# Reading an antibody interface on a BrnT family toxin

An arginine projects from a helix of our target, a BrnT family toxin from Hyphomicrobiales. In the starting antibody Fv, the light chain meets it with an aspartate for its charge and aromatic rings for its long side chain. All structures and binding effects described here are computed, and none is measured.

Target sequence: MGFQWDLEKDAANQAKHLIGFRQAAEIFRGFRLTREDTRRDDGERRFIALGEYDNAVLRVVYTLRDGDIRIISAWKASRHDRKVYATARKARPV

Starting Fv: VH: QVQLQESGPGLVKPSQTLSLTCSFSGFSLSTFGVSVGWIRQPSGKGLEWLAHIRRTDKKFYNPSLKSRLTISKDTSKNQVSLKITSVTAADTAVYFCAHIDDKHAIVEYWGQGTLVTVSS VL: DIQMTQSTSSLSASVGDRVTITCRASQSFGNFVNWYQQKPGKAVKLLIYYASKLQSGVPSRFSGSGSGTDYTLTISSLQQEDFATYFCQQDNWAHWTFGQGTKLEIK

Predicted starting complex, target first:
Amino acid sequence: MGFQWDLEKDAANQAKHLIGFRQAAEIFRGFRLTREDTRRDDGERRFIALGEYDNAVLRVVYTLRDGDIRIISAWKASRHDRKVYATARKARPV
Amino acid sequence: QVQLQESGPGLVKPSQTLSLTCSFSGFSLSTFGVSVGWIRQPSGKGLEWLAHIRRTDKKFYNPSLKSRLTISKDTSKNQVSLKITSVTAADTAVYFCAHIDDKHAIVEYWGQGTLVTVSS
Amino acid sequence: DIQMTQSTSSLSASVGDRVTITCRASQSFGNFVNWYQQKPGKAVKLLIYYASKLQSGVPSRFSGSGSGTDYTLTISSLQQEDFATYFCQQDNWAHWTFGQGTKLEIK
């Protein structure tokens, strides 16, 4: 599974959120919570994942393109999202 | 201004342990998205990544050398250390300390390097 | 395990020439390929990251390209100060591999 992103969006995300998309991509190597973001109707399916990078829970917005992950935005998860993530992590069988 | 300075023994005998220390300033290893690591260069040869360490004590080692390497940090002293056990002549190199930007997985700043020679 | 191969160890060119240095990865992990410049007596300098993104403060005569397993660094009009050794490097999920280096000698 490959990754792609717009370099300008990565730079803007770093300026705004202090998170690079290369860091965000690491969450896809481990446990994560994923859901589809149905609030948009632009013809492109978007997903939201919560996962860990360096002991921080990140929220990553992405799309899928022919099996590749296209990262759109990423930031450190809110307190609420960290609690949701922690509960799901404890329930994981392995 | 970011600065990194390596210190090491200069000369080490075969089979001994090589110990290196990087003292740095202009940044803290407590900073999110920053790592410090070690890269070496044998005379007239290319660069070889050895190890790096994140603020959370997560460590990454070159797999071909992992059994001989130990990286550690002292965040309050702004220091990162590397030990290489059971050295041979193949470990003779200039050793660089590296400030790593995890956002791009690049070495943003390099030290000037310190030569270590393994000789009887 | 990724290997990065720079098949040319030494290259001679004149000031004003267009110079291309190549690097081949043994496996493709995307465009996580960086280029560094090493001059005697000076700190190693990052030139290009993500295969094609120019680092701040690097002259625009430097450019990078490539995808998959094949990557290039191009100097569009060689200057006297570009005499150096150039290394490619690939990041495989925090495990790093450097190419052997290409020494650029100016005639």

Numbering runs sequentially along each chain. Antibody residues are labelled heavy or light, and all others belong to the target.

The arginine is target R22. Around it, the light chain covers target F3, W5 and L7 and the helix out to R29, while the heavy chain reaches target Q14, Q23, E26 and the turn from Y53 to A56. Each mutant is made from and compared with the baseline, the best design so far, beginning with the starting Fv.

## The R22 helix and the D54 turn

Mutant 1, heavy T56R with heavy K103F, is predicted to bind far worse. In the baseline, heavy T56 hydrogen-bonds to target D54 and rests against N55, while heavy K103 lies along target Q14, G20 and Q23. The mutant has no reliable pose, so we can only infer that arginine crowds the turn or that phenylalanine suits the glutamines poorly.

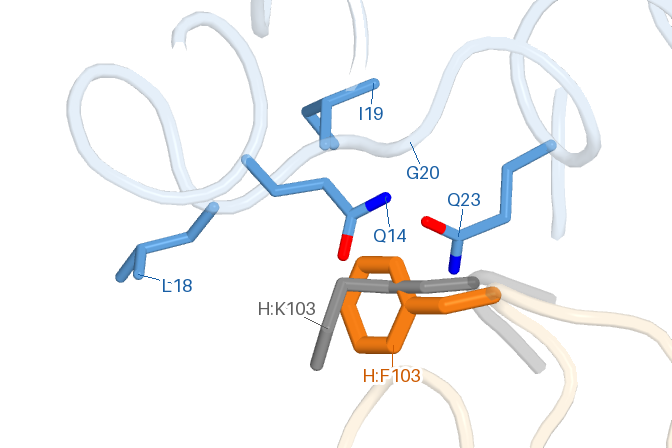
Heavy K103F near target Q14, G20 and Q23, with the old side chain gray, the new one orange and target residues blue. Only one of the repeated predictions is pictured each time, with dashes for its possible hydrogen bonds; a bond that most other predictions lack is treated as absent in the text.

Mutant 2 pairs light D91L with light W93Q, and predicted binding is far worse. Light D91 normally forms a salt bridge with target R22, and light W93 spreads over target F3, R22, A25, E26 and R29. Leucine cannot pair with a charge, and glutamine offers less surface than tryptophan. Either loss could explain why no dependable complex emerges.

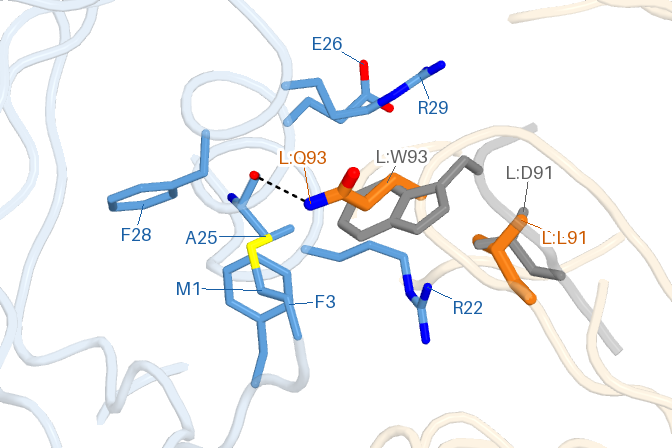
Light D91L and W93Q beside target F3, R22, E26 and R29.

Mutant 3 combines heavy T56R, K103F and H104K and is predicted to bind far worse. It repeats mutant 1 and also replaces the histidine that hydrogen-bonds to target Q14. Its placement is uncertain, and we learn only that the added lysine does not rescue the other mutations.

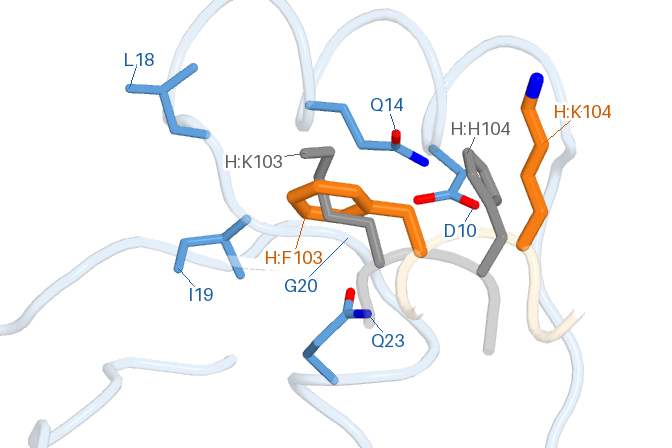
Heavy K103F and H104K near target D10, Q14 and Q23.

With heavy F32Q and K103L, mutant 4 is predicted to bind far worse. The ring of heavy F32 ordinarily sits among target I19, Y53, A56 and K76, whose hydrocarbon surfaces probably suit it better than a polar amide. But the lysine changes too, and there is no trustworthy structure to help divide the blame.

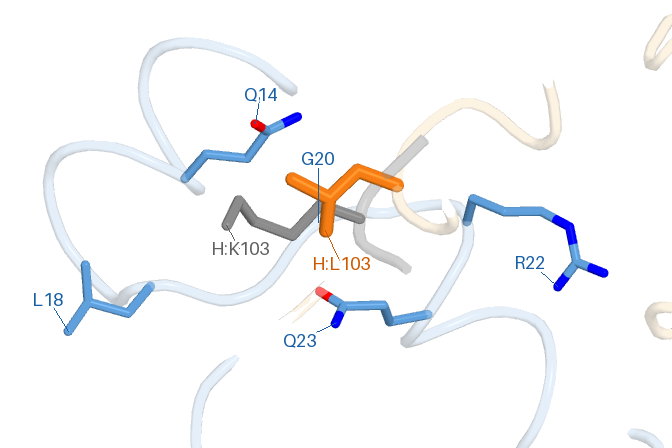
Heavy K103L beside target Q14, G20, R22 and Q23.

Mutant 5 carries heavy R54V, heavy K103N and light W93F. It is predicted to bind far worse, and its pose is unresolved. Valine cannot reproduce the salt bridge from heavy R54 to target E26. The other mutations shorten side chains that lie against the target helices, so several losses may add up.

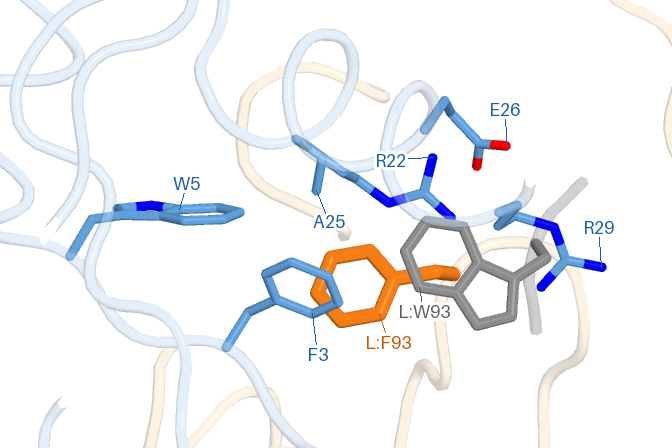
Light W93F among target F3, R22, A25, E26 and R29.

For mutant 6, heavy T56R, heavy D102M and light W93S, the prediction is far worse binding. Methionine lacks the carboxylate with which heavy D102 hydrogen-bonds to target Y53, and serine can cover little of the tryptophan's footprint. These are chemical inferences, since the mutant cannot be placed with confidence.

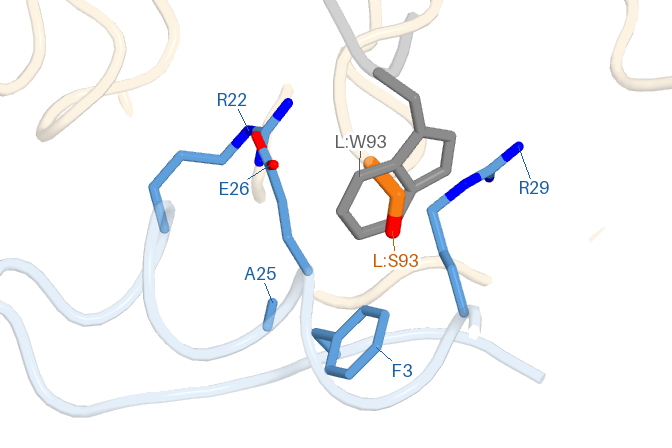
Light W93S facing target F3, R22, E26 and R29.

Heavy F32I, heavy K103F and light F32S make mutant 7, which is predicted to bind far worse. Both chains give up a contacting ring, the light one from against target W5 and R22. Lost packing is a plausible cause, though no reliable model shows it. The starting Fv remains the baseline.

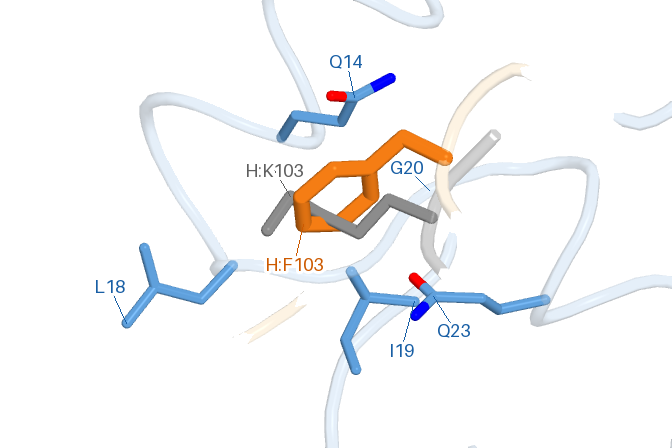
Heavy K103F near target Q14, I19, G20 and Q23.

Mutant 8, heavy D101N with heavy I106V, is predicted to bind worse. Neither position touches the target steadily, before or after, though elsewhere heavy R54 stops packing against target D54. The direct contacts do not explain the result, which may reflect a change in the shape of CDR-H3.

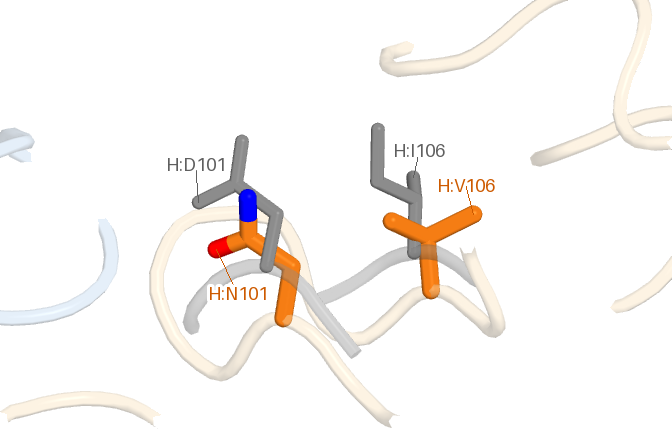
Heavy D101N and I106V, with no target residue close enough to draw.

## The aromatic surfaces at F3, W5 and Y53

Mutant 9 brings together heavy R54M, heavy F60Y and light W93L and is predicted to bind worse. Methionine removes the charge that pairs with target E26, and leucine offers the helix a smaller surface. Heavy F60 has no steady target contact to lose. With the new pose uncertain, the cause stays open.

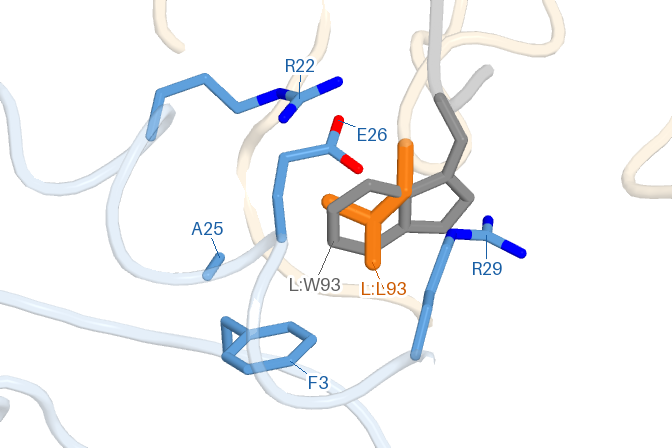
Light W93L beside target F3, R22, A25, E26 and R29.

Mutant 10 brings together light G30F and light W93L and is predicted to bind better. Where glycine makes no steady contact, light F30 now lies against target F3 and W5. Light L93 retains only target R29 from the tryptophan's footprint. The added aromatic packing probably drives the gain, although neither mutation is tested alone. Both enter the baseline.

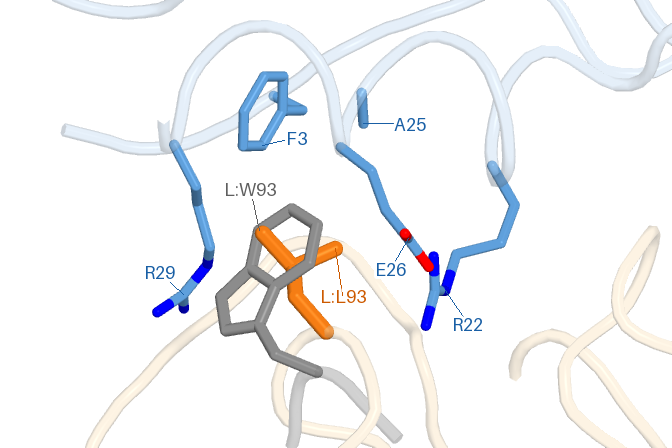
Light W93L with target R29 and nearby F3, R22, A25 and E26.

With heavy F32E and light N92D, mutant 11 is predicted to bind worse. The glutamate loses the ring's contacts around target I19 and Y53, and the aspartate loses the hydrogen bond that light N92 makes to target R29 in this baseline. Also gone are the salt bridge from heavy R55 to target D54 and the hydrogen bonds from heavy D102 to target Y53 and heavy H104 to target Q14. Putting a charge on a largely nonpolar patch may unsettle the neighbouring heavy loops.

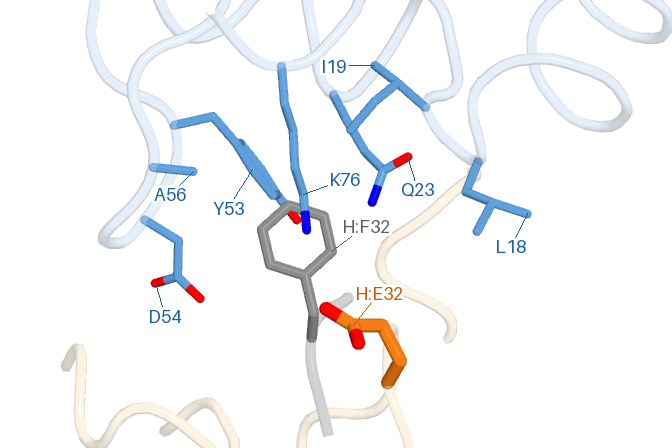
Heavy F32E among target I19, Y53, A56 and K76.

## The rim at D54 and the target's N-terminus

Predicted binding is better for mutant 12, heavy T56S with light K53R. Serine keeps the threonine's hydrogen bond and packing at the turn and adds a backbone hydrogen bond to target D54. Perhaps shedding a methyl group lets the loop settle more comfortably. Light R53 rests on target L7 as the lysine does, so its share is unclear. Both mutations are carried forward.

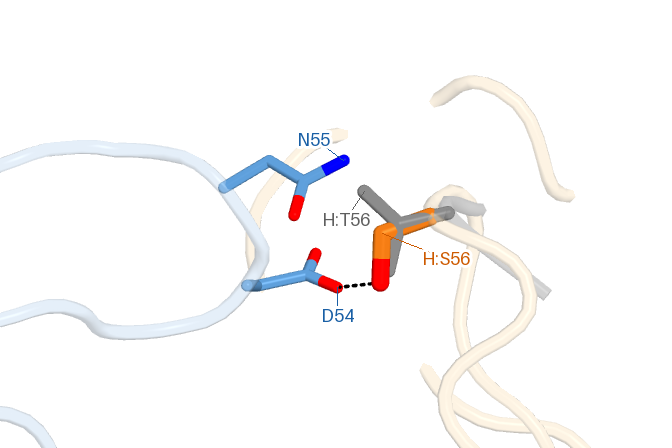
Heavy T56S beside target D54 and N55.

Mutant 13, light F30H with light R53E, is predicted to bind about as well as the baseline. Light F30 by now touches target F3, Q4 and W5, whereas histidine keeps only F3. Glutamate still reaches target L7, suggesting that this contact needs no particular charge. Light F32 gains target F3, and heavy R54 is no longer near the like charge of target R22, but heavy R55 loses a hydrogen bond to the target D54 backbone. These changes may cancel, and the baseline stays.

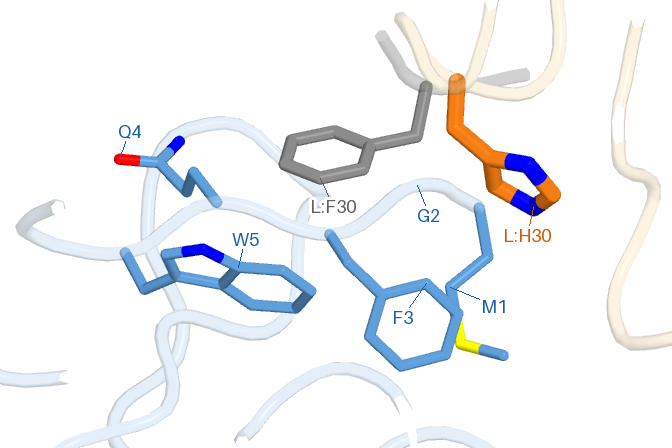
Light F30H near target F3, Q4 and W5.

Heavy F32M and G33E give mutant 14, predicted to bind far worse. Methionine holds none of the ring's contacts steadily, and glutamate only grazes target Q23. Target D54 gains a salt bridge with heavy R54 but loses its polar links to heavy R55 and the backbone hydrogen bond from heavy S56. New light-chain contacts at target G2 and F3 evidently do not compensate. The patch may need a ring, or the glycine's position may not tolerate a large acid.

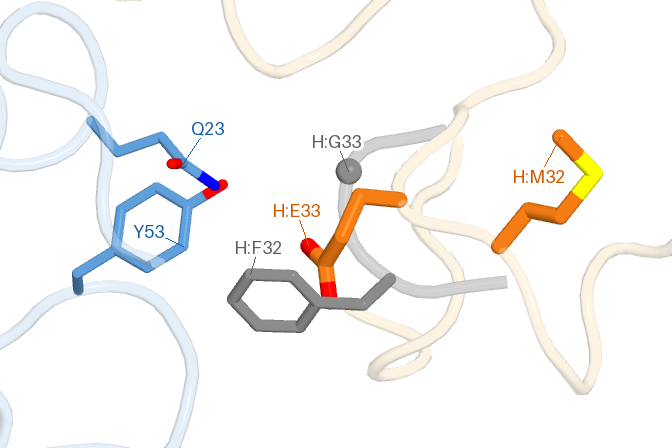
Heavy F32M and G33E near target Q23 and Y53, with the old binder laid onto the new pose.

## The surface around W5, Q14 and R22

Mutant 15 combines heavy K58R, light F32Y and light W96I, and it is predicted to bind worse. Heavy R58 comes close to target R29, a likely repulsion where the lysine has no steady contact. Light Y32 only brushes target W5 and R22, against which the phenylalanine packs, and light position 96 makes no steady contact either way. Some packing is gained at target M1, G2 and D54, but heavy H104 lets go of target Q14, and light R53 of target L7.

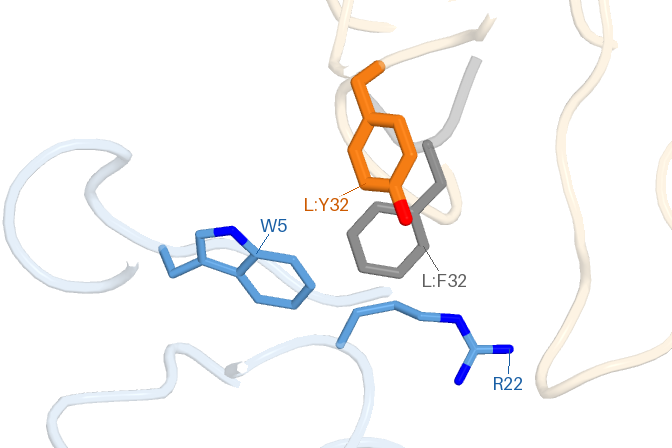
Light F32Y beside target W5 and R22, with the old binder laid onto the new pose.

Mutant 16 combines heavy H104Y, light F32Y and light A94T, and predicted binding is better. Heavy Y104 preserves the hydrogen bond to target Q14. Light Y32 again only brushes target W5 and R22, and light T94 loses the alanine's faint contact with target R22 and E26. The mutated positions thus explain little. Elsewhere, heavy F32 and R55 gain packing against target D54 and heavy G33 gains a backbone hydrogen bond to it. This may outweigh the loss of the heavy S56 hydrogen bonds and of light Y50 packing against target W5. All three mutations are kept.

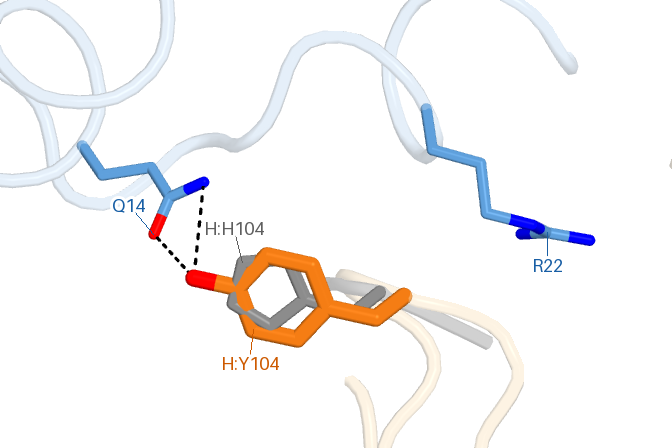
Heavy H104Y near target Q14 and R22.

## The whole interface

Mutant 16 is the best design overall and is predicted to bind far better than the starting Fv, with a confidently modelled interface. It carries heavy T56S and H104Y together with light G30F, F32Y, W93L and A94T.

Final Fv: VH: QVQLQESGPGLVKPSQTLSLTCSFSGFSLSTFGVSVGWIRQPSGKGLEWLAHIRRSDKKFYNPSLKSRLTISKDTSKNQVSLKITSVTAADTAVYFCAHIDDKYAIVEYWGQGTLVTVSS VL: DIQMTQSTSSLSASVGDRVTITCRASQSFFNYVNWYQQKPGKAVKLLIYYASRLQSGVPSRFSGSGSGTDYTLTISSLQQEDFATYFCQQDNLTHWTFGQGTKLEIK

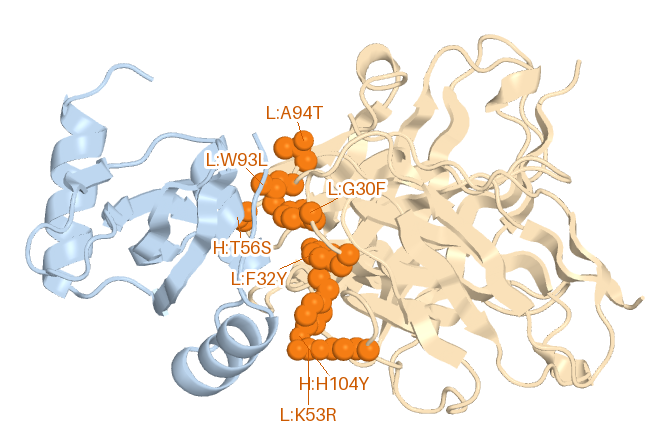
The final complex, with the target pale blue, the binder pale orange and side chains that differ from the start as orange spheres.

Because every mutant changes several residues, the preferences at single positions are inferences. The predictions favor aromatic rings at heavy 32, against target I19 and Y53, and at light 30, against target F3 and W5, where histidine also appears tolerable. Leucine suffices at light 93, and in the final model it regains the tryptophan's partners along the helix.

Around this packing, the predictions favor matched charges: light D91 for target R22, heavy R54 for target E26 and heavy R55 for target D54. Hydrogen bonds complete the fit, from heavy D102 to target Y53, heavy Y104 to target Q14 and light Y50 to target W5 and D10. The favored designs also keep glycine at heavy 33, a small hydroxyl side chain at heavy 56 and lysine at heavy 103 along the target's glutamines.

The changes to avoid are those that accompany worse predicted binding: removing the ring at heavy 32, placing an acid at heavy 32 or 33, putting arginine at heavy 56 or 58, replacing heavy K103, and leaving target R22 or E26 without an oppositely charged partner.